Mutations of a minibinder against a Bacteroidota DUF4249 family protein

The target is a DUF4249 family protein from Bacteroidota, or possibly one domain of it: MKKIFLLLLLPLIVATTCEEDHLNSGFETEFIIQNDSSIDLILLQEGGFQTTIENGTSFLLASDLNQETNSINPSETFAFNVINLYKTENDNFILAYKQEPINDDLWTFDEPVTNRYNYTLIITDDLLN

The starting minibinder has this sequence: SIEDVETVEDLLEEIRRIARRYGFTDFYIVEVEENGYRFYAGNLVIAFTADDSRDGPPEIYRRVLRRIERLREERARDQ

Modelled complex:
Amino acid sequence: MKKIFLLLLLPLIVATTCEEDHLNSGFETEFIIQNDSSIDLILLQEGGFQTTIENGTSFLLASDLNQETNSINPSETFAFNVINLYKTENDNFILAYKQEPINDDLWTFDEPVTNRYNYTLIITDDLLN
Amino acid sequence: SIEDVETVEDLLEEIRRIARRYGFTDFYIVEVEENGYRFYAGNLVIAFTADDSRDGPPEIYRRVLRRIERLREERARDQ
């Protein structure tokens, strides 16, 4: 019996057992805002939703469920077309960061698991007004 | 049901119906460009494409439902 056939079968078995959650979600790109600044940031979304992104935390802004075989860039997604982050001063929201138009080069790309993609926008104090 | 989905409008209504059944009360769907949609599930945006092609709506519907279901599970875990 040739041992080569057994070695070829092992990769197929491993591939099938590792595919469970990834295949069902298809190609998904997630967009994350990571607040590495010293202040809390406020995101104002359509529909009147308001999100506080505490300093030192990250927030999942959006998930794009496209049918493509690749990730989708921040400038190409339907999920958003501008990033506005506010700070609170004297009970007022003041625009602290704006990205318009969306610039793909400002995001950090990652593929944490096969066919799941992340773009992370990292906000530091030097980016804030 | 998915058997009753013939158009994008049917698809969007099925997504709304299922979101309500899962207990989401703060969702919103908007078309932002031709065949491009945003589903706002509270503070999360789910973006997808859909058209009246029969090969399109059923598959994207299943994917959107699974993403909404995953969101429900995540919120229950984070209670």

All structures and binding effects described here are computed, and none has been measured.

The binder mutation N43I is strongly disfavored by the calculation relative to the starting design, which is the reference until a variant improves on it. Binder N43 lies in a loop, where it rests against target F59 and hydrogen-bonds through its backbone to target Q45. With isoleucine, no reliable complex is predicted. A branched, nonpolar side chain may be a poor fit for the turn that asparagine allows.

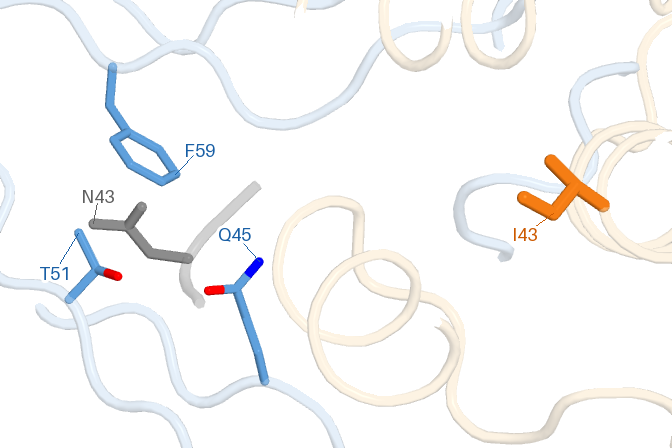
N43I laid onto the reference pose, with the old side chain in gray, the new one in orange, and target Q45, T51 and F59 in blue. Each close-up shows one of several predicted models, with close polar atoms joined by dashes; the text counts only contacts that most of the models share.

T49I, in the binder's third strand, is predicted to bind worse. The threonine lies against target F78, whereas the isoleucine meets target L65 and the binder docks differently. The added hydrophobic surface seems to encourage another arrangement at the expense of the existing one.

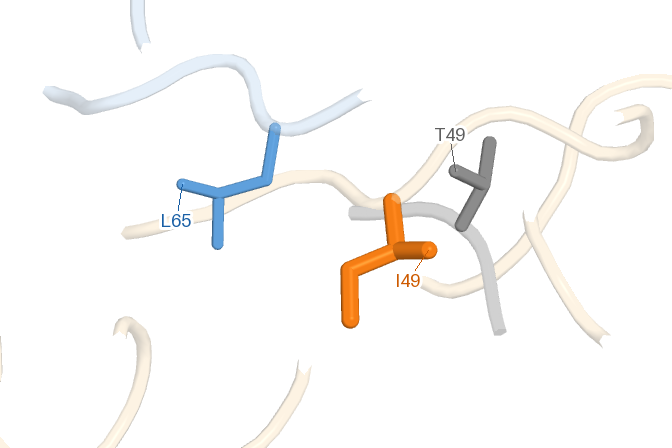
T49I beside target L65, with the old binder laid onto the new pose.

The double mutation G42F/F48Y gives a large predicted loss. In the reference, binder G42 is a loop residue that grazes target F49, and binder F48, in the third strand, has only marginal contact with target L65 and F78. The variant cannot be placed on the target with confidence. Either the new ring in the loop or the new hydroxyl on the strand could be responsible.

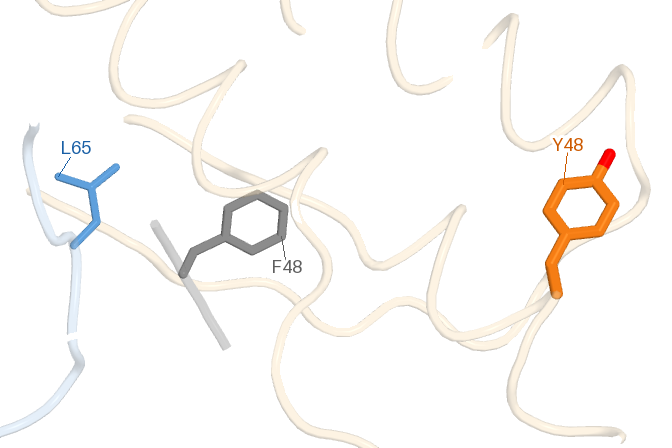
F48Y near target L65, laid onto the reference pose.

Computed binding goes down sharply with A47E. Binder A47 pairs the third strand with a target strand, making backbone hydrogen bonds to S63 and L65 while fitting against target D64, F78 and A79. No dependable pose emerges for the variant. Glutamate is probably too large for this close-packed site, and it would bring a negative charge near target D64.

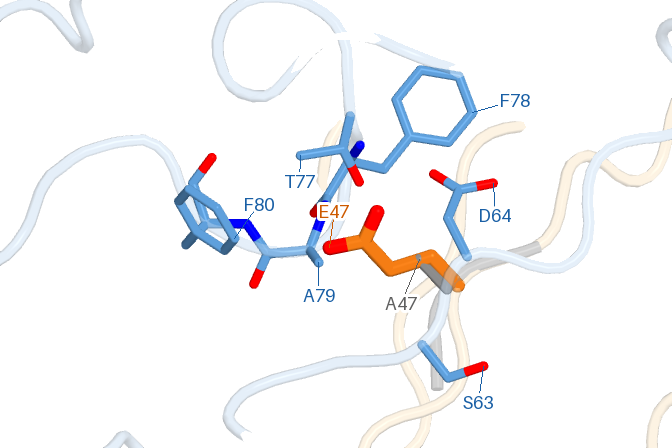
A47E laid onto the reference pose, among target S63, D64, F78 and A79.

G42L is predicted to be highly damaging. The binder's loop glycine has little contact with target F49, yet replacing it leaves no convincing complex. Glycine can adopt backbone angles that other residues find costly, so the loop may depend on that freedom, or it may have little room for a side chain.

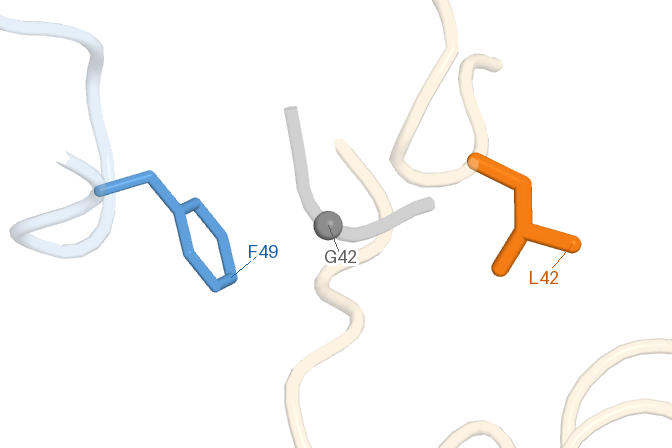
G42L next to target F49, laid onto the reference pose.

Y40E, in the binder's second strand, is predicted to be tolerated, with about the same binding as the reference. The tyrosine leans on target E46 and hydrogen-bonds to it, whereas glutamate sets a like charge beside it. Binder R38 also loses contacts with target F78 and A79, and binder N43 replaces D26 against target F49. These changes look unfavorable and do not explain the neutral result, though they suggest that the tyrosine contributes little.

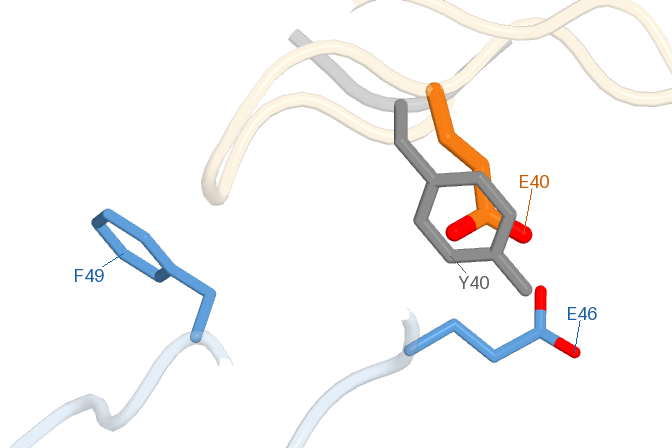
Y40E with target E46 and F49.

With Y40H, computed binding is essentially unchanged, and the starting design remains the reference. The shorter histidine only brushes target E46, without the tyrosine's hydrogen bond. Elsewhere, binder R63 gains contact with target G26, and binder R38 loses its bond to the backbone of target A79. The link between position 40 and the target again appears dispensable.

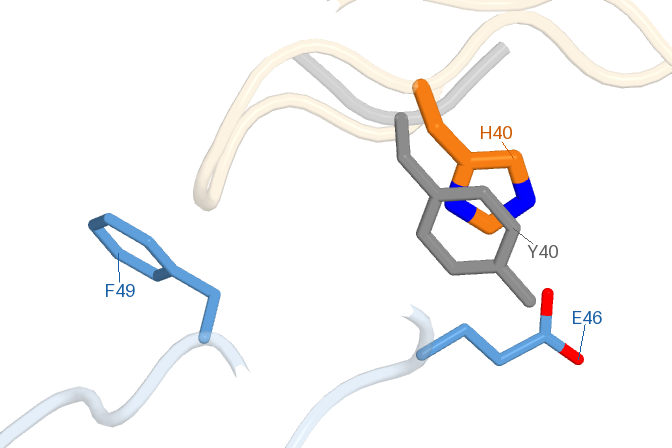
Y40H with target E46 and F49.

I60D, in the binder's second helix, is disfavored by the calculation. The isoleucine just reaches target L65 and Q67, while aspartate keeps no consistent contact. The pose shifts, and binder R70 loses its salt bridge to target E28, although binder N43 gains a hydrogen bond to target T51. A short, charged side chain is presumably a poor neighbor for the target leucine.

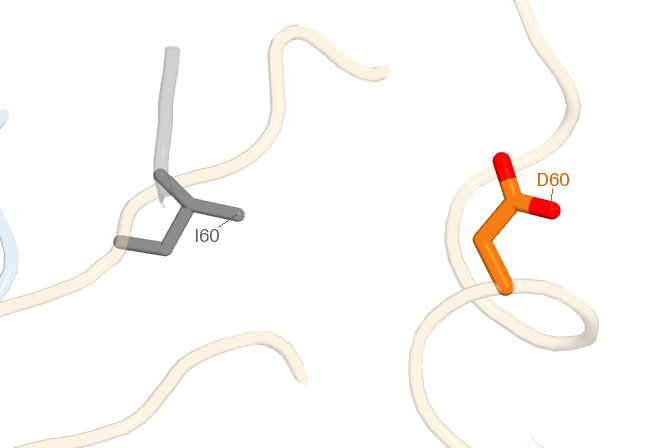
I60D, with the old binder laid onto the new pose and no target residue near enough to draw.

I60Y is predicted to bind better and becomes the reference. Where isoleucine made only glancing contact, tyrosine lies along target L65, N66 and Q67 and hydrogen-bonds to the backbone of L65. Binder R63 rearranges to rest on target F27, and the salt bridge from binder R70 to target E28 is lost. The long ring with its polar tip seems to span a gap that isoleucine leaves open.

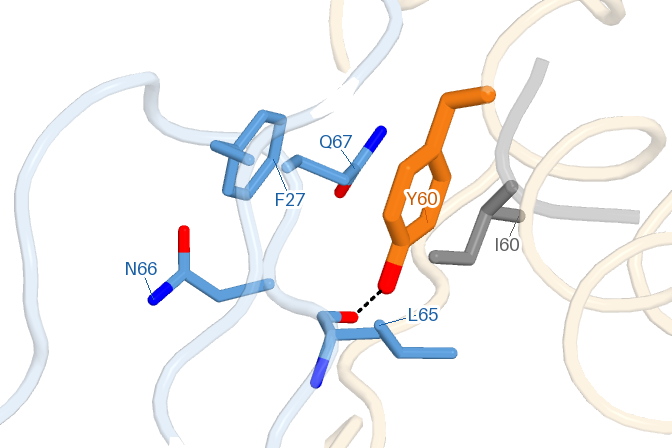
I60Y with target F27, L65, N66 and Q67, the old binder laid onto the new pose.

R67P gives a predicted loss against this new reference. Binder R67, in the second helix, forms salt bridges with target E28 and E30 and touches target L65. Proline keeps only the leucine contact, the pose shifts, and binder Y60 loses its hold on target L65 and N66. Removing the charge and distorting the helix may both contribute, since proline cannot donate a backbone hydrogen bond.

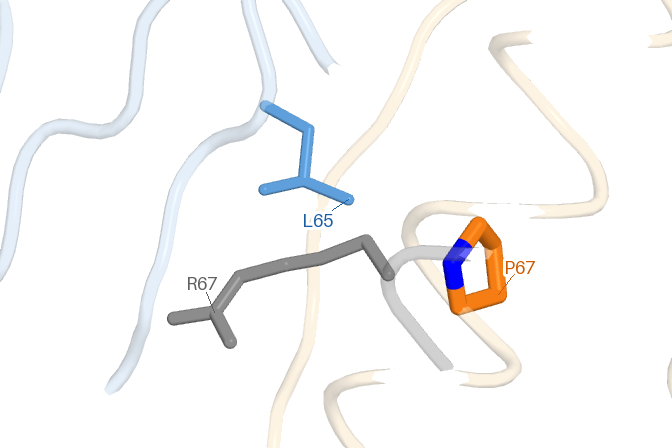
R67P beside target L65, with the old binder laid onto the new pose.

I46T is predicted to bind far worse. Binder I46 sits in the third strand against target L65, and with threonine the calculation finds no trustworthy pose. Threonine keeps the branching that suits a strand, so the likely problem is its smaller, more polar side chain beside the target leucine.

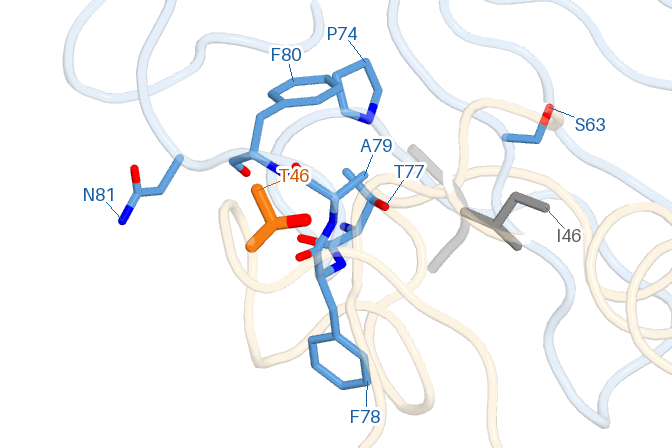
I46T laid onto the reference pose, with target S63, T77, F78 and A79 among the residues shown.

F48D is heavily disfavored by the calculation. Binder F48 only skims target L65 and F78, so lost interface contacts hardly explain why the variant has no well-defined bound position. The ring may instead support the binder's own core and hold the third strand in place, a role that a small charged group would fill poorly.

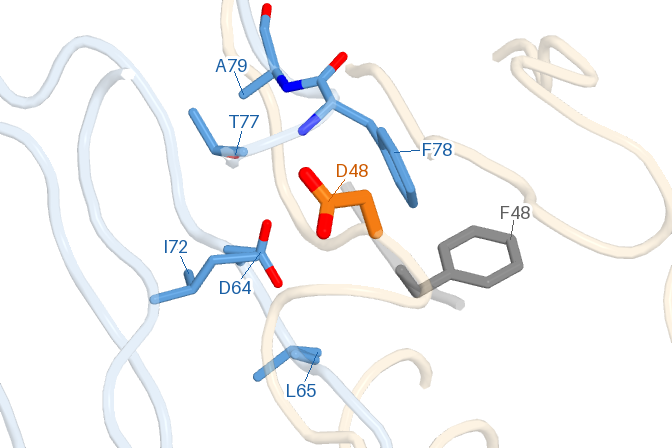
F48D laid onto the reference pose, near target D64, L65, F78 and A79.

Computed binding goes down with G42K. The lysine settles against target F49, which the glycine scarcely reaches, and a complex is still predicted. The loss is milder than with leucine, though the references differ. That added contact brings no benefit supports the idea that this binder loop prefers glycine for its shape.

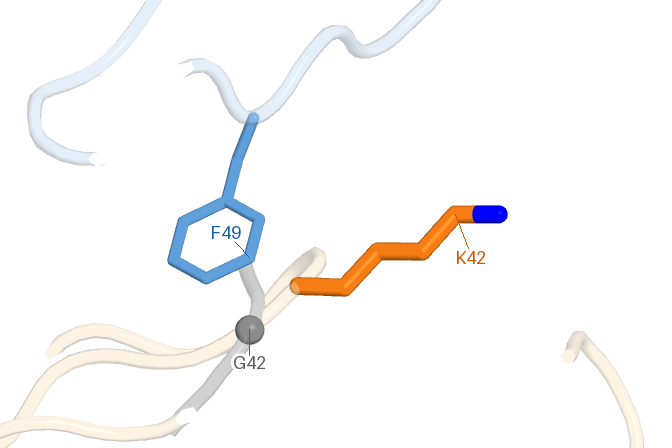
G42K beside target F49.

Y60L is predicted to be damaging. Leucine gives up the tyrosine's hydrogen bond and its packing along target L65, N66 and Q67, retaining only a faint contact with Q67. Binder R63 and R67 also lose packing against target F27 and E28, respectively. Taken with isoleucine and aspartate, this suggests that position 60 benefits from reach and a hydrogen-bond donor, beyond simple hydrophobicity or polarity.

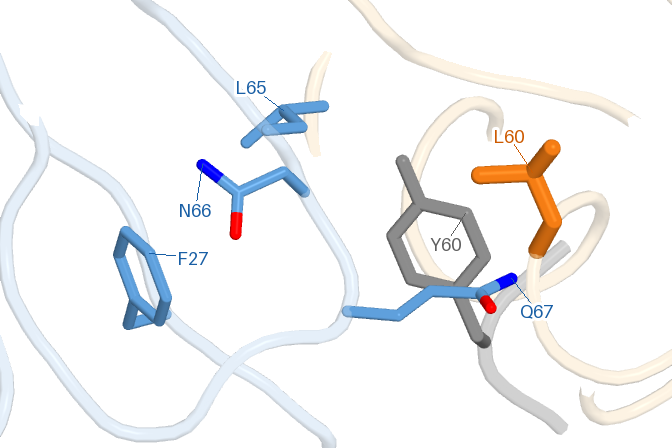
Y60L with target F27, L65, N66 and Q67.

F48S brings a large predicted loss. The phenylalanine's light contacts with target L65 and F78 give way to a complex that cannot be modelled reliably. Because neutral serine fares as badly as aspartate, charge alone is an unlikely cause, and loss of the large nonpolar ring is the simpler explanation.

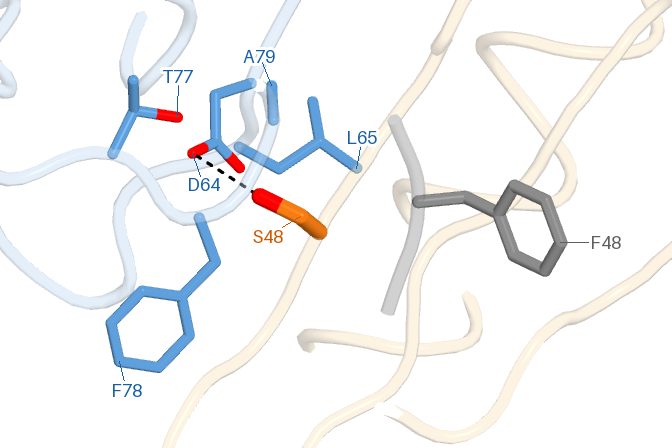
F48S with target D64, L65, T77, F78 and A79.

I46S is predicted to be severely damaging. Serine removes most of the hydrocarbon that binder I46 presents to target L65, and no credible docking remains. As with threonine, a small hydroxyl-bearing residue seems unable to replace nonpolar bulk in the middle of the pairing strand.

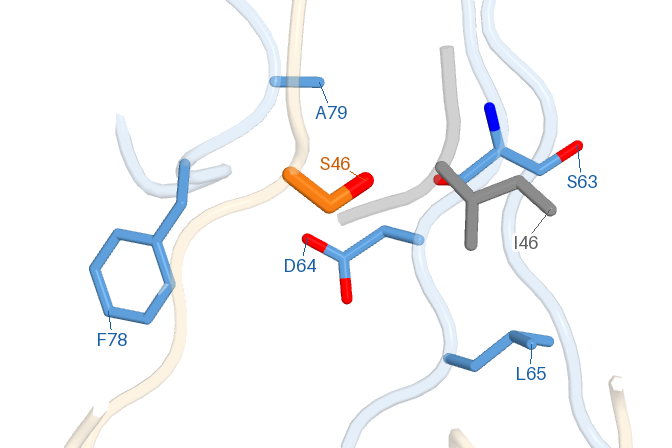
I46S laid onto the reference pose, near target S63, D64, L65, F78 and A79.

R63W, in the second helix, gives a large predicted gain and joins I60Y in the reference. The arginine touches target F27 and hydrogen-bonds to the backbone of target N24. Tryptophan spreads across target S25, G26, F27, E28 and L65. Binder T49 also gains a backbone hydrogen bond with target L65, extending the strand pairing, while binder Y60 trades packing against target L65 for G26. The broad, rigid indole probably covers this surface more effectively than a flexible charged chain does.

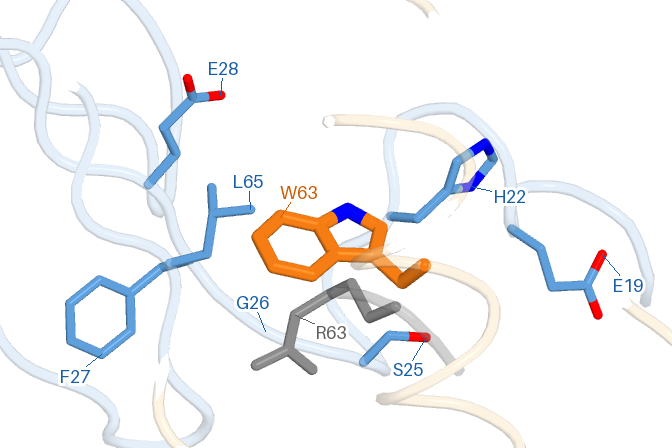
R63W with target S25, G26, F27, E28 and L65 among the residues shown.

G36V/Y40H, a pair of mutations in the second strand, is predicted to be advantageous, and both are carried into the reference. Valine makes a firm contact with target F78, which the glycine only approaches, while binder A47 loses its contact with that ring. Histidine gives up the tyrosine's contact with target E46. Since Y40H alone is neutral in the starting design, the hydrophobic, strand-favoring valine is the likelier source of the gain, but it is not tested separately.

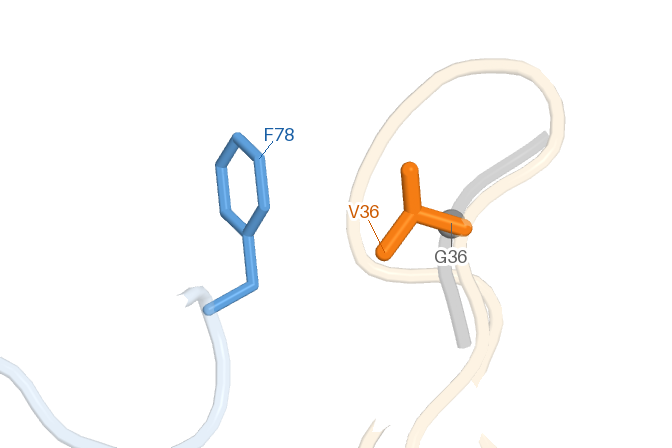
G36V beside target F78.

N43Q/I46W is predicted to bind worse. Binder Q43 keeps the backbone hydrogen bond to target Q45 but lacks the asparagine's bond to target T51 and its contact with target F59. Binder W46 touches target S63 as well as the L65 that isoleucine meets. Farther away, binder R75 parts from target F59 and L60, and binder E74 moves away from the like charge of target E30. The loss could come from the longer amide, the bulkier ring or both.

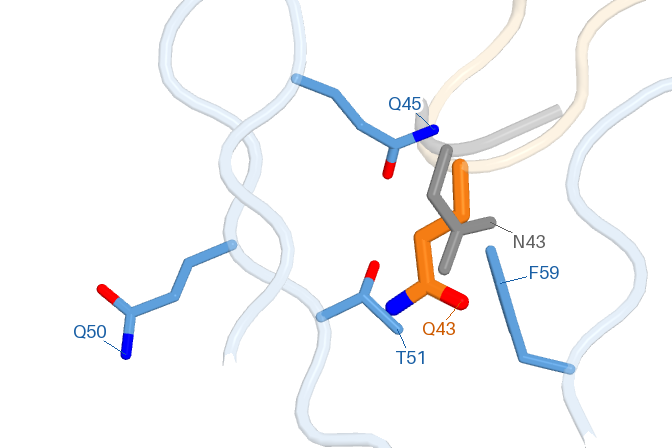
N43Q with target Q45, Q50, T51 and F59.

The best design of the series carries G36V/Y40H/I60Y/R63W. It has a confidently modelled interface and is predicted to bind far better than the starting design. Its sequence is: SIEDVETVEDLLEEIRRIARRYGFTDFYIVEVEENVYRFHAGNLVIAFTADDSRDGPPEYYRWVLRRIERLREERARDQ

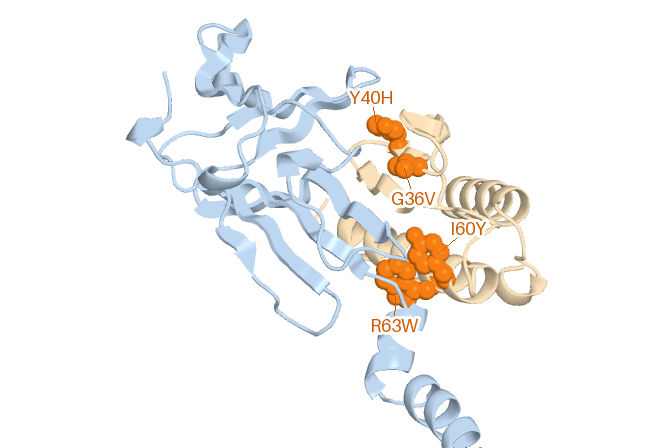
The final complex, with the target in pale blue, the binder in pale orange, and the side chains that differ from the start as orange spheres.

The predictions favor a binder that pairs a strand with the target backbone at S63 and L65 and surrounds target L65 and F78 with nonpolar groups. On that binder strand, they favor a small alanine at 47 between isoleucine at 46 and phenylalanine at 48, with threonine preferred to isoleucine at 49. Valine at 36, on the neighboring strand, appears to help cover target F78. On the binder's second helix, the calculation prefers large aromatic residues: tyrosine at 60 to reach the backbone of target L65, and above all tryptophan at 63 to cover target S25 through E28. Arginine at binder position 67 complements the acidic patch around target E28.

The binder loop leading into the pairing strand is predicted to do best with glycine at 42 and asparagine at 43, whereas position 40 accepts tyrosine, histidine or glutamate. The calculation disfavors small polar residues at 46 or 48, glutamate at 47, bulky side chains at 42, aspartate or leucine at 60, and proline in the helix at 67.